Mutating a minibinder against Arabidopsis HCS1

The target is chloroplastic biotin--protein ligase 1 (HCS1) from Arabidopsis thaliana.

Target sequence: AMESDASCSLVLCGKSSVETEVAKGLKNKNSLKLPDNTKVSLILESEAKNLVKDDDNSFNLSLFMNSIITHRFGRFLIWSPRLSSTHDVVSHNFSELPVGSVCVTDIQFKGRGRTKNVWESPKGCLMYSFTLEMEDGRVVPLIQYVVSLAVTEAVKDVCDKKGLPYIDVKIKWPNDLYVNGLKVGGILCTSTYRSKKFNVSVGVGLNVDNGQPTTCLNAVLKGMAPESNLLKREEILGAFFHKFEKFFDLFMDQGFKSLEELYYRTWLHSEQRVIVEDKVEDQVVQNVVTIQGLTSSGYLLAVGDDNQMYELHPDGNSFDFFKGLVRRKI

Starting binder sequence: MTIKITFKIESNGLTIEVEVTVSDPEEAAEVFRLLLLFAELFGVEKVEIEVRVEENGKTYKFTVKAETPEEALRILEEIIKRVKEL

The two are predicted to dock like this:
């Protein structure tokens, strides 16, 4: 393989003097690394004013930091106008960064999958990744549900505060966000376990102000209230961390049960009827079930017309929520 | 007995590594179920698990590579049987 000639600049921004001193330490030691031999230049926010001009298309660091009222999450920010992966930044540097650090970019690009195609996210997407720690691995998979709830509640909260109409963002299990049948976002949670703790990195993409390839929140708003103020990525991210920190504390203290009512209110699958197919002696047997929620392990819980409970798994099942067909494996 | 489980999966070009230490085969089985649930939620492309067992000063190593969580579970069940015989 050729030597990497990629480079990137990461702007470091802290909410308070504590985080600012961390940023200075990271820069002085050149402590952050990226995969594929990408050269990294660390720049303090105080040094970046002449290098990165505030314009309408760039993530506004000051606007975001002024909105942060959290005690842990979102207090240390890493920004770059273009990155291959905000997730790589926080996950590969987990031990060097304060837990709860967030990486944001204006444009994300990557080669991936079996074709190895390179693509770019459209401008206007909110693309971020942040970190957390947990000790109990049995509940780690449920974090993505807490995150998805925090995203939907953040959008609702910003709309409410700005006097905007409600945007009905729905959660499609396990990790996608939809409006009017079109995907507007996705959530990816990854974990490594080291030193008796799970190091969790959460990536979120949310179509706020991009017009393609699907829809975005501002396009929906424009259709509903053409003369209204539009949503800003910074406002949504600030509201996200406020909601997430509250939900995370409840989740860690009382389990996912404490969030279930609110989660199911925004859930695309509430009371969805689906057909579960089994094969018995070369015949397809269909059972109609109604989706009830999530099991304690994060699988789908359903009840059949026979009043029996079913646990449906995404792996090993054929899932077609738009056709209403789920097949159970043996 | 000391059972160290190293779980590695790939999803969307990312490698996720998990290392868990437990003290008996039944705890290991529970950990396997949780790890496979985790893999399912993140859209598993490949599953790679290393199980290292230390018992009476001896170290035993088992390696699992599987294309699906169901395949991995079957192999891990055999590993649990072997570990119970130590």
């Amino acid at each position: 393989a050729m030597e990497s000639d990629a480079s990137c600049s990461l702007v470091l921004c802290g909410k308070s003097s504590v985080e600012t001193e961390v940023a200075k330490g990271l820069k002085n030691k050149n402590s952050l690394k990226l995969p594929d031999n990408t050269k990294v230049s660390l720049i303090l926010e105080s040094e970046a004013k002449n290098l990165v001009k505030d314009d309408d298309n760039s993530f506004n660091l000051s606007l975001f930091m002024n909105s942060i009222i959290t005690h842990r999450f979102g207090r240390f920010l890493i920004w770059s106008p273009r990155l291959s992966s905000t997730h790589d930044v926080v996950s590969h540097n987990f031990s060097e960064l304060p837990v709860g650090s967030v990486c944001v970019t204006d444009i994300q690009f990557k080669g991936r999958g079996r074709t190895k195609n390179v693509w770019e996210s459209p401008k206007g997407c909110l693309m971020y990744s942040f970190t957390l720690e947990m000790e109990d691995g049995r509940v780690v998979p449920l974090i993505q549900y807490v995150v998805s709830l925090a995203v939907t509640e953040a959008v609702k909260d910003v709309c409410d505060k700005k006097g905007l109409p409600y945007i009905d963002v729905k959660i499609k299990w396990p990790n996608d966000l939809y409006v009017n049948g079109l995907k507007v976002g996705g959530i990816l949670c990854t974990s490594t376990y080291r030193s008796k703790k799970f190091n969790v990195s959460v990536g979120v993409g949310l179509n706020v102000d991009n017009g393609q390839p699907t829809t975005c929140l501002n396009a929906v708003l424009k259709g509903m209230a053409p003369e209204s103020n539009l949503l800003k990525r910074e406002e949504i991210l600030g509201a996200f961390f406020h909601k997430f920190e509250k939900f995370f504390d409840l989740f860690m203290d009382q389990g996912f049960k404490s969030l279930e009512e609110l989660y199911y209110r925004t859930w695309l699958h509430s009371e969805q009827r689906v057909i579960v197919e089994d094969k018995v002696e070369d015949q397809v047997v269909q059972n109609v079930v109604t989706i009830q929620g999530l099991t304690s392990s994060g699988y789908l819980l359903a009840v059949g017309d026979d009043n029996q409970m079913y646990e449906l798994h995404p792996d090993g099942n054929s899932f077609d929520f738009f056709k209403g067909l789920v097949r159970r494996k043996i | 007995m000391t059972i160290k489980i190293t779980f590695k999966i790939e999803s969307n070009g990312l490698t996720i590594e998990v290392e868990v230490t437990v003290s008996d085969p039944e705890e290991a089985a529970e950990v396997f179920r949780l790890l496979l649930l985790f893999a399912e939620l993140f859209g598993v492309e490949k599953v790679e698990i290393e199980v290292r067992v230390e018992e009476n000063g001896k170290t035993y190593k088992f390696t699992v590579k599987a294309e699906t969580p169901e395949e991995a579970l079957r192999i891990l069940e055999e590993i649990i049987k072997r570990v119970k015989e130590l």

All structures and outcomes here are computed predictions, unverified by experiment.

The first variant applies N12M and E45D to loops of the starting design, our initial template (the best design so far). That design has no reliable placement on the target, so neither old residue has an identifiable partner. The variant is predicted to be as poor a binder as the template. It finds no definite placement either, and is set aside.

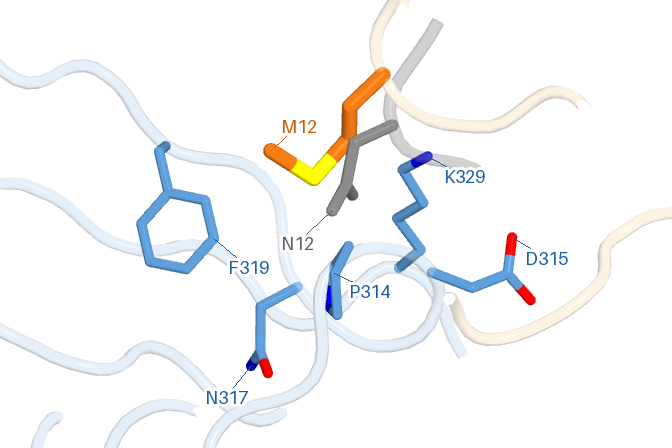
N12M near target Pro314, Asp315 and Phe319, with the old binder overlaid on the new pose; in close-ups, the old side chain is gray, the new one orange and target residues blue. Throughout, dashed lines are the polar contacts of just the one model drawn; the discussion ignores those that don't recur across predictions.

Next, N12M is paired with L14M in the binder's second strand, again with no known contacts to replace. With both applied, binding presumably remains just as weak. Neither methionine has a dependable partner, but this variant becomes the template and both are carried forward.

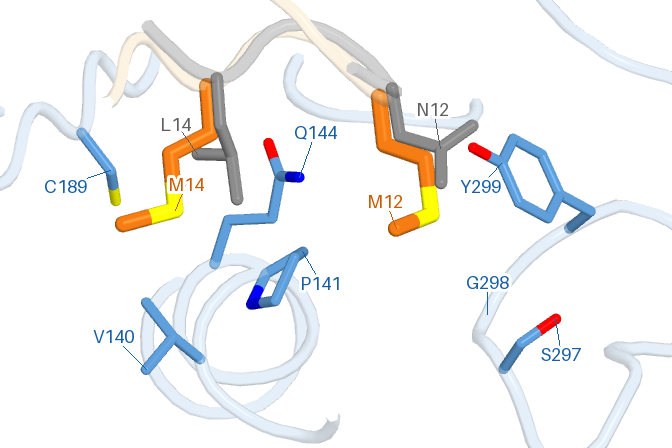
N12M and L14M near target Pro141, Gln144, Cys189 and Tyr299, with the old binder overlaid on the new pose.

F38L replaces an aromatic ring in the binder's first helix, whose contacts are uncertain, with a smaller aliphatic side chain. It yields a binder predicted to be equally poor. The placement stays unresolved, and the template is unchanged.

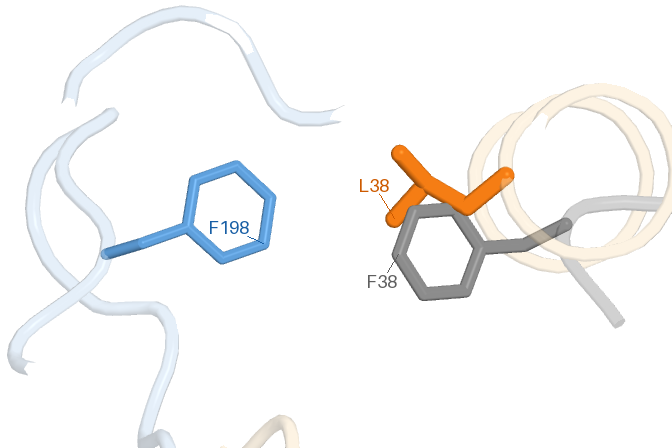
F38L beside target Phe198.

Now take G13K and E45D in the binder's loops, with V64I in its fourth strand. None of the old residues has an assignable target contact. The predicted classification is roughly affinity-neutral. There is still no settled interface to interpret, and the mutations are dropped.

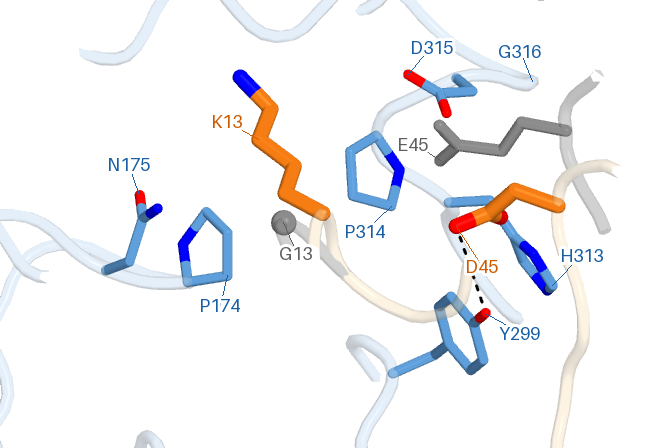
E45D and G13K with target Pro174, Asn175, Tyr299 and His313.

Another variant combines V20I in the binder's second strand, L34W and F38L in its first helix, and T68D in a loop, all at positions without established partners. The binder ends up, in the prediction, binding as poorly as before. It gains no definite position on the target, so the template stands.

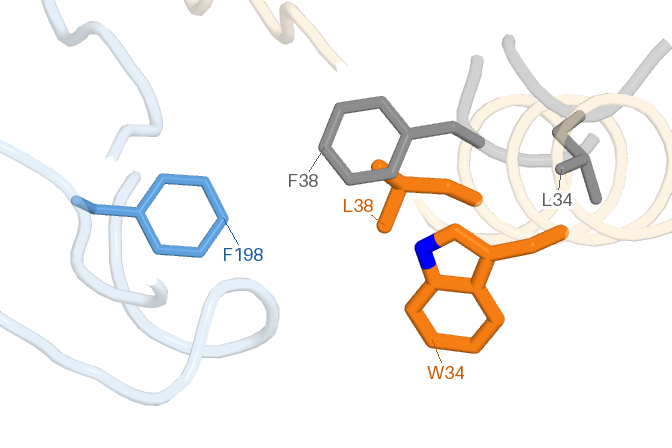
F38L and L34W beside target Phe198.

V20I and L34W now appear with T15E in the second strand and F42Y in the first helix, again replacing residues with no reliable contacts. This variant is predicted to be a better binder than the template, and all four mutations are kept. A defined interface appears. The backbone of binder Glu15 hydrogen-bonds to the backbones of target Cys189 and Ser191, as neighboring strands do in a sheet, and the residue rests against target Thr190. Binder Ile20 meets target Tyr193, while binder Trp34 makes no lasting contact.

Binder Tyr42 lies against target Pro141, hydrogen-bonds to the backbone of target Gly137, and bonds through its own backbone to target Tyr299. Strand pairing and a helix anchor plausibly fix the binder together. Since V20I and L34W did not help in the preceding combination, T15E and F42Y are tempting explanations, but neither is isolated here.

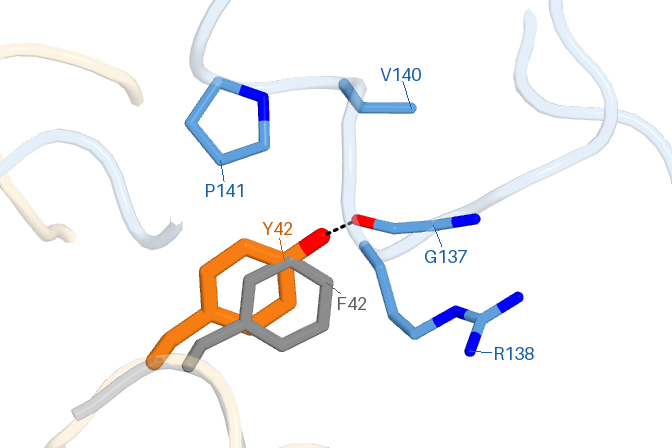
F42Y with target Gly137, Arg138, Val140 and Pro141.

E15Y puts an aromatic ring on the binder residue that pairs with target Cys189 and Ser191 and touches Thr190. With it applied, predicted binding is probably reduced. The binder no longer has a dependable placement, and Glu15 stays. Tyrosine could make the same backbone bonds, so those bonds alone do not explain the result; its bulk or the lost charge may matter.

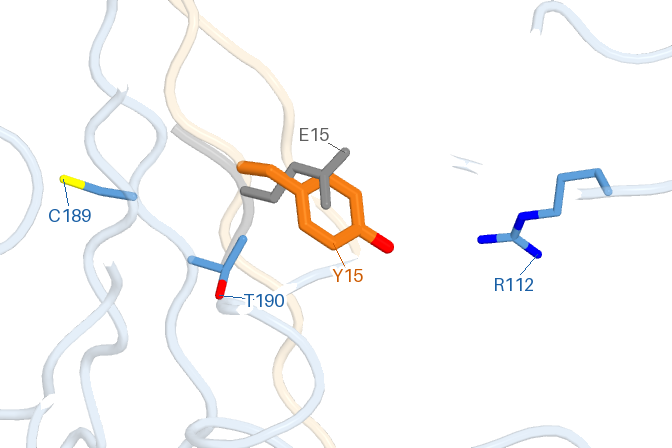
E15Y with target Arg112, Cys189 and Thr190.

L41Y changes a leucine in the binder's first helix that leans on target Arg138. It yields a tighter predicted binder, which becomes the template. Binder Tyr41 keeps that contact and also reaches target Ser297, while the binder shifts and its Met14 gains target Thr190. The longer, flat side chain with a polar tip may span this polar patch better than leucine does.

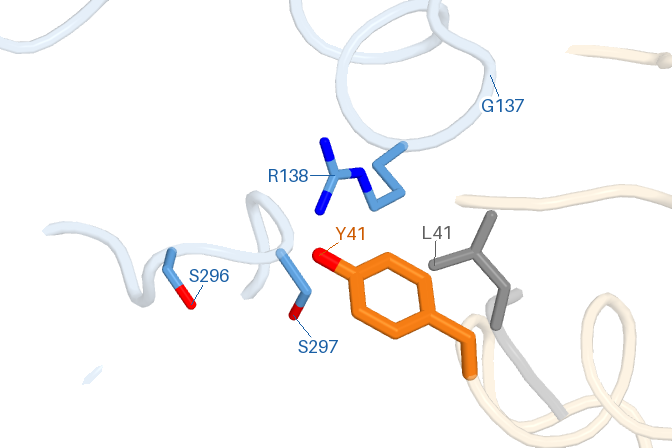
L41Y with target Gly137, Arg138, Ser296 and Ser297.

M14E and E15T alter neighbors in the binder's second strand. Met14 sits among target Val140, Pro141, Ile143, Cys189 and Thr190, and binder Glu15 pairs with target Cys189 and Ser191. The computed classification is approximately affinity-neutral. The binder, however, docks differently: its Glu14 touches target Phe321 and its Thr15 has no steady partner. A charge probably suits the largely nonpolar methionine site poorly, so a similar outcome need not mean a similar interface. Neither mutation is kept.

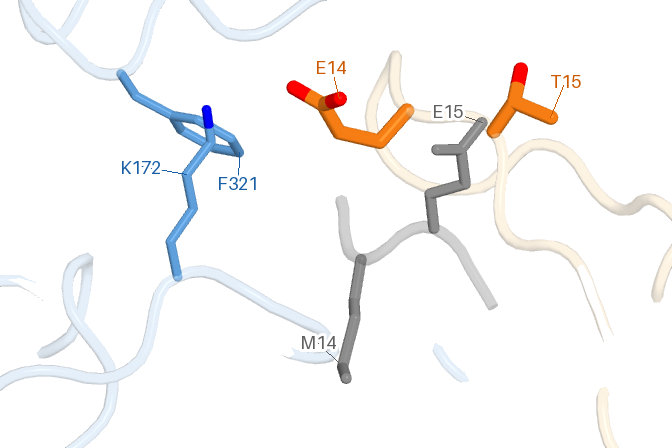
M14E and E15T near target Lys172 and Phe321, with the old binder overlaid on the new pose.

Y42F removes the hydroxyl from binder Tyr42, which in this template hydrogen-bonds to the backbones of target Gly137 and Arg138, rests on Arg138 and Pro141, and bonds through its backbone to target Tyr299. The binder ends up binding worse in the prediction. Its Phe42 retains only the Pro141 and Tyr299 contacts. Despite some new packing elsewhere, binder Ile16 loses target Ser191 and Phe198, and binder Glu19 loses a salt bridge to target Arg194. The hydroxyl seems to help seat this particular template, and tyrosine stays.

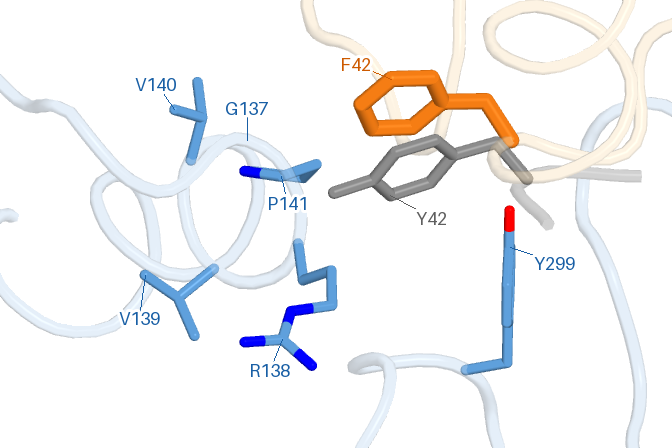
Y42F with target Gly137, Arg138, Pro141 and Tyr299.

S11A and Y41K come together. Ser11, in the binder's first strand, hydrogen-bonds to target Tyr299, and binder Tyr41 lies across target Arg138 and Ser297. The variant is predicted to be a worse binder than the template and is discarded. Both new residues merely graze the target, and binder Phe38 loses target Phe198, although binder Glu10 and Glu15 gain salt bridges to target Arg114 and Arg112, respectively. Trading a ring for a positive charge beside an arginine is a plausible cost, but the two mutations are not separated.

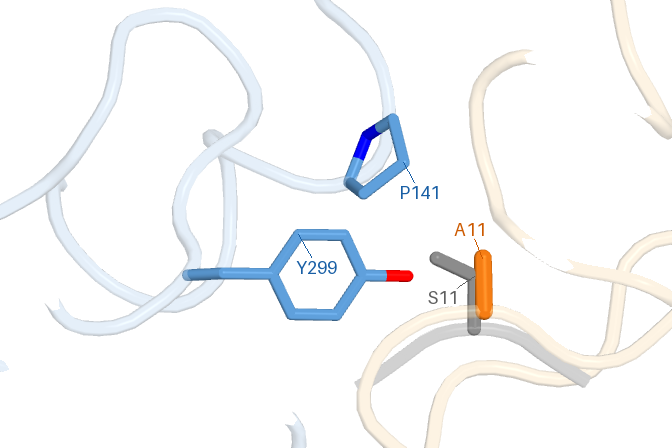
S11A with target Pro141 and Tyr299.

S11A is next combined with G13K and F38L. Beforehand, binder Ser11 bonds to target Tyr299, binder Gly13 brushes target Gln144 and Cys189, and binder Phe38 contacts target Gly137 and Phe198. With all three applied, predicted binding is greatly enhanced, and the variant becomes the template. Binder Lys13 now lies against target Pro174, binder Leu38 keeps only target Gly137, and binder Ala11 makes little contact. Binder Met12 gains target Ser297, while binder Met14 exchanges target Pro141 for Gln144.

Lysine's long hydrocarbon stem can pack against proline, and replacing glycine may steady the loop. Still, no single mutation earns the credit. Each appeared earlier in a variant that brought no improvement, which suggests that their value depends on the surrounding sequence.

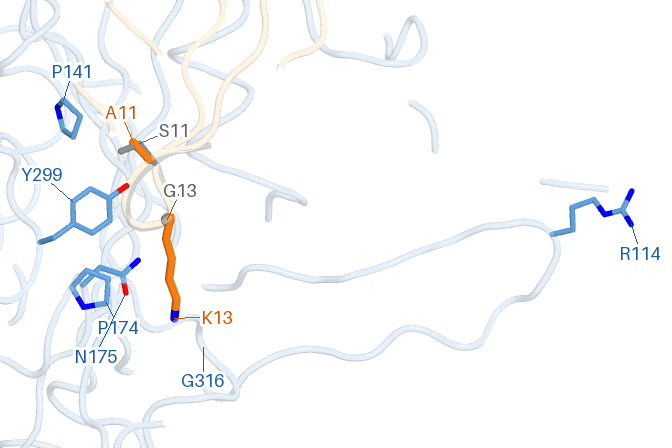
G13K and S11A with target Pro141, Pro174, Asn175 and Tyr299.

Y42F is tried on this template, where binder Tyr42 hydrogen-bonds to the backbone of target Gly137 and contacts Gly137, Arg138, Pro141 and Tyr299. It yields a binder predicted to be about equivalent, and is not adopted. Binder Phe42 loses the hydroxyl bond but keeps the other contacts and adds target Ser297. Binder Met14 gains packing too, and binder Ile16 trades target Ser191 for Val140. Packing may compensate here for a hydroxyl that mattered in the earlier template.

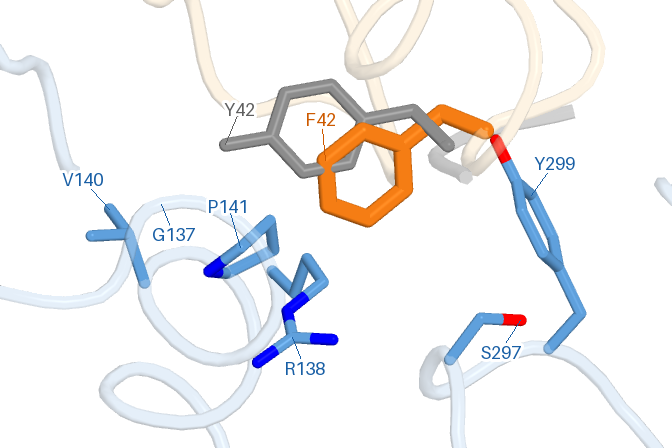
Y42F with target Gly137, Arg138, Pro141 and Ser297.

E19L changes a residue in the binder's second strand whose backbone pairs with that of target Tyr193. The mutation is classified as about neutral for predicted affinity, and the template stands. Binder Leu19 preserves the pairing and touches target Thr192, with small packing changes elsewhere. This position likely contributes mainly through its backbone, which either residue supplies.

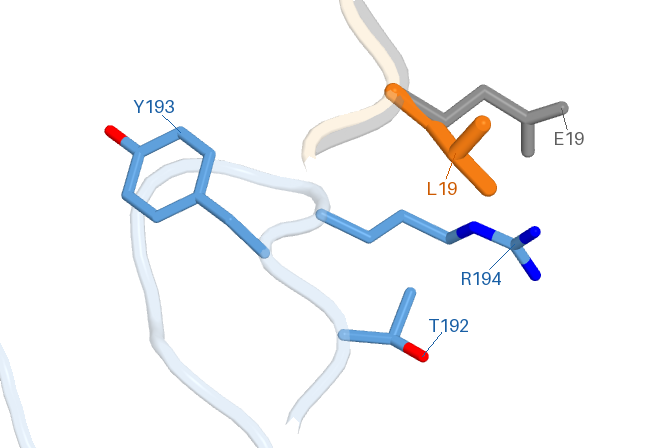
E19L with target Thr192, Tyr193 and Arg194.

The best design overall carries S11A, N12M, G13K, L14M, T15E, V20I, L34W, F38L, L41Y and F42Y. It is predicted to bind far better than the start, with a confidently modelled interface.

Final binder sequence: MTIKITFKIEAMKMEIEVEITVSDPEEAAEVFRWLLLLAEYYGVEKVEIEVRVEENGKTYKFTVKAETPEEALRILEEIIKRVKEL

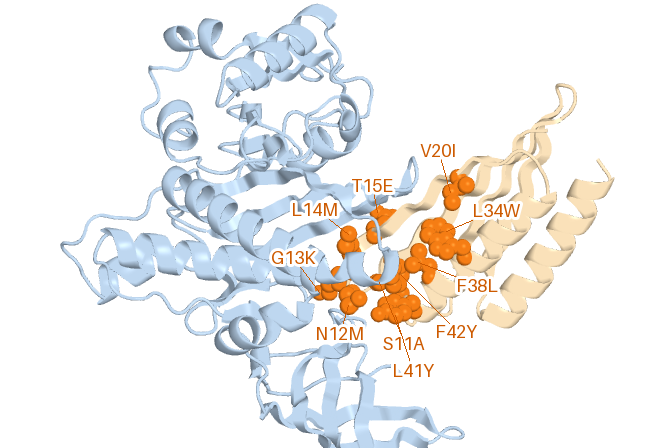
The final complex, with the target pale blue, the binder pale orange and side chains that differ from the start as orange spheres.

For this target, the predictions favor a binder strand whose backbone, at positions 15, 17 and 19, pairs with target Ser191 and Tyr193. Glutamate is the best supported choice at 15, while 19 accepts glutamate or leucine. Nonpolar side chains accompany the pairing, with binder Ile16, Val18, Ile20 and Trp34 together covering target Tyr193 and Phe198.

Around the binder's loop, the favored design uses long, flexible side chains: Met12 against target Pro141, Trp173 and Ser297 through Tyr299, binder Lys13 against target Pro174, and binder Met14 among target Val140, Ile143, Cys189 and Val200. Binder Ala11 and Leu38 are supported only as a set with Lys13. On the helix, the predictions favor tyrosine at 41 against target Arg138 and Ser297, and an aromatic ring at 42 against target Pro141, with tyrosine the safer choice across templates. They argue against tyrosine at binder position 15, tentatively against lysine at 41, and probably against a negative charge at 14 if this binding arrangement is to be preserved.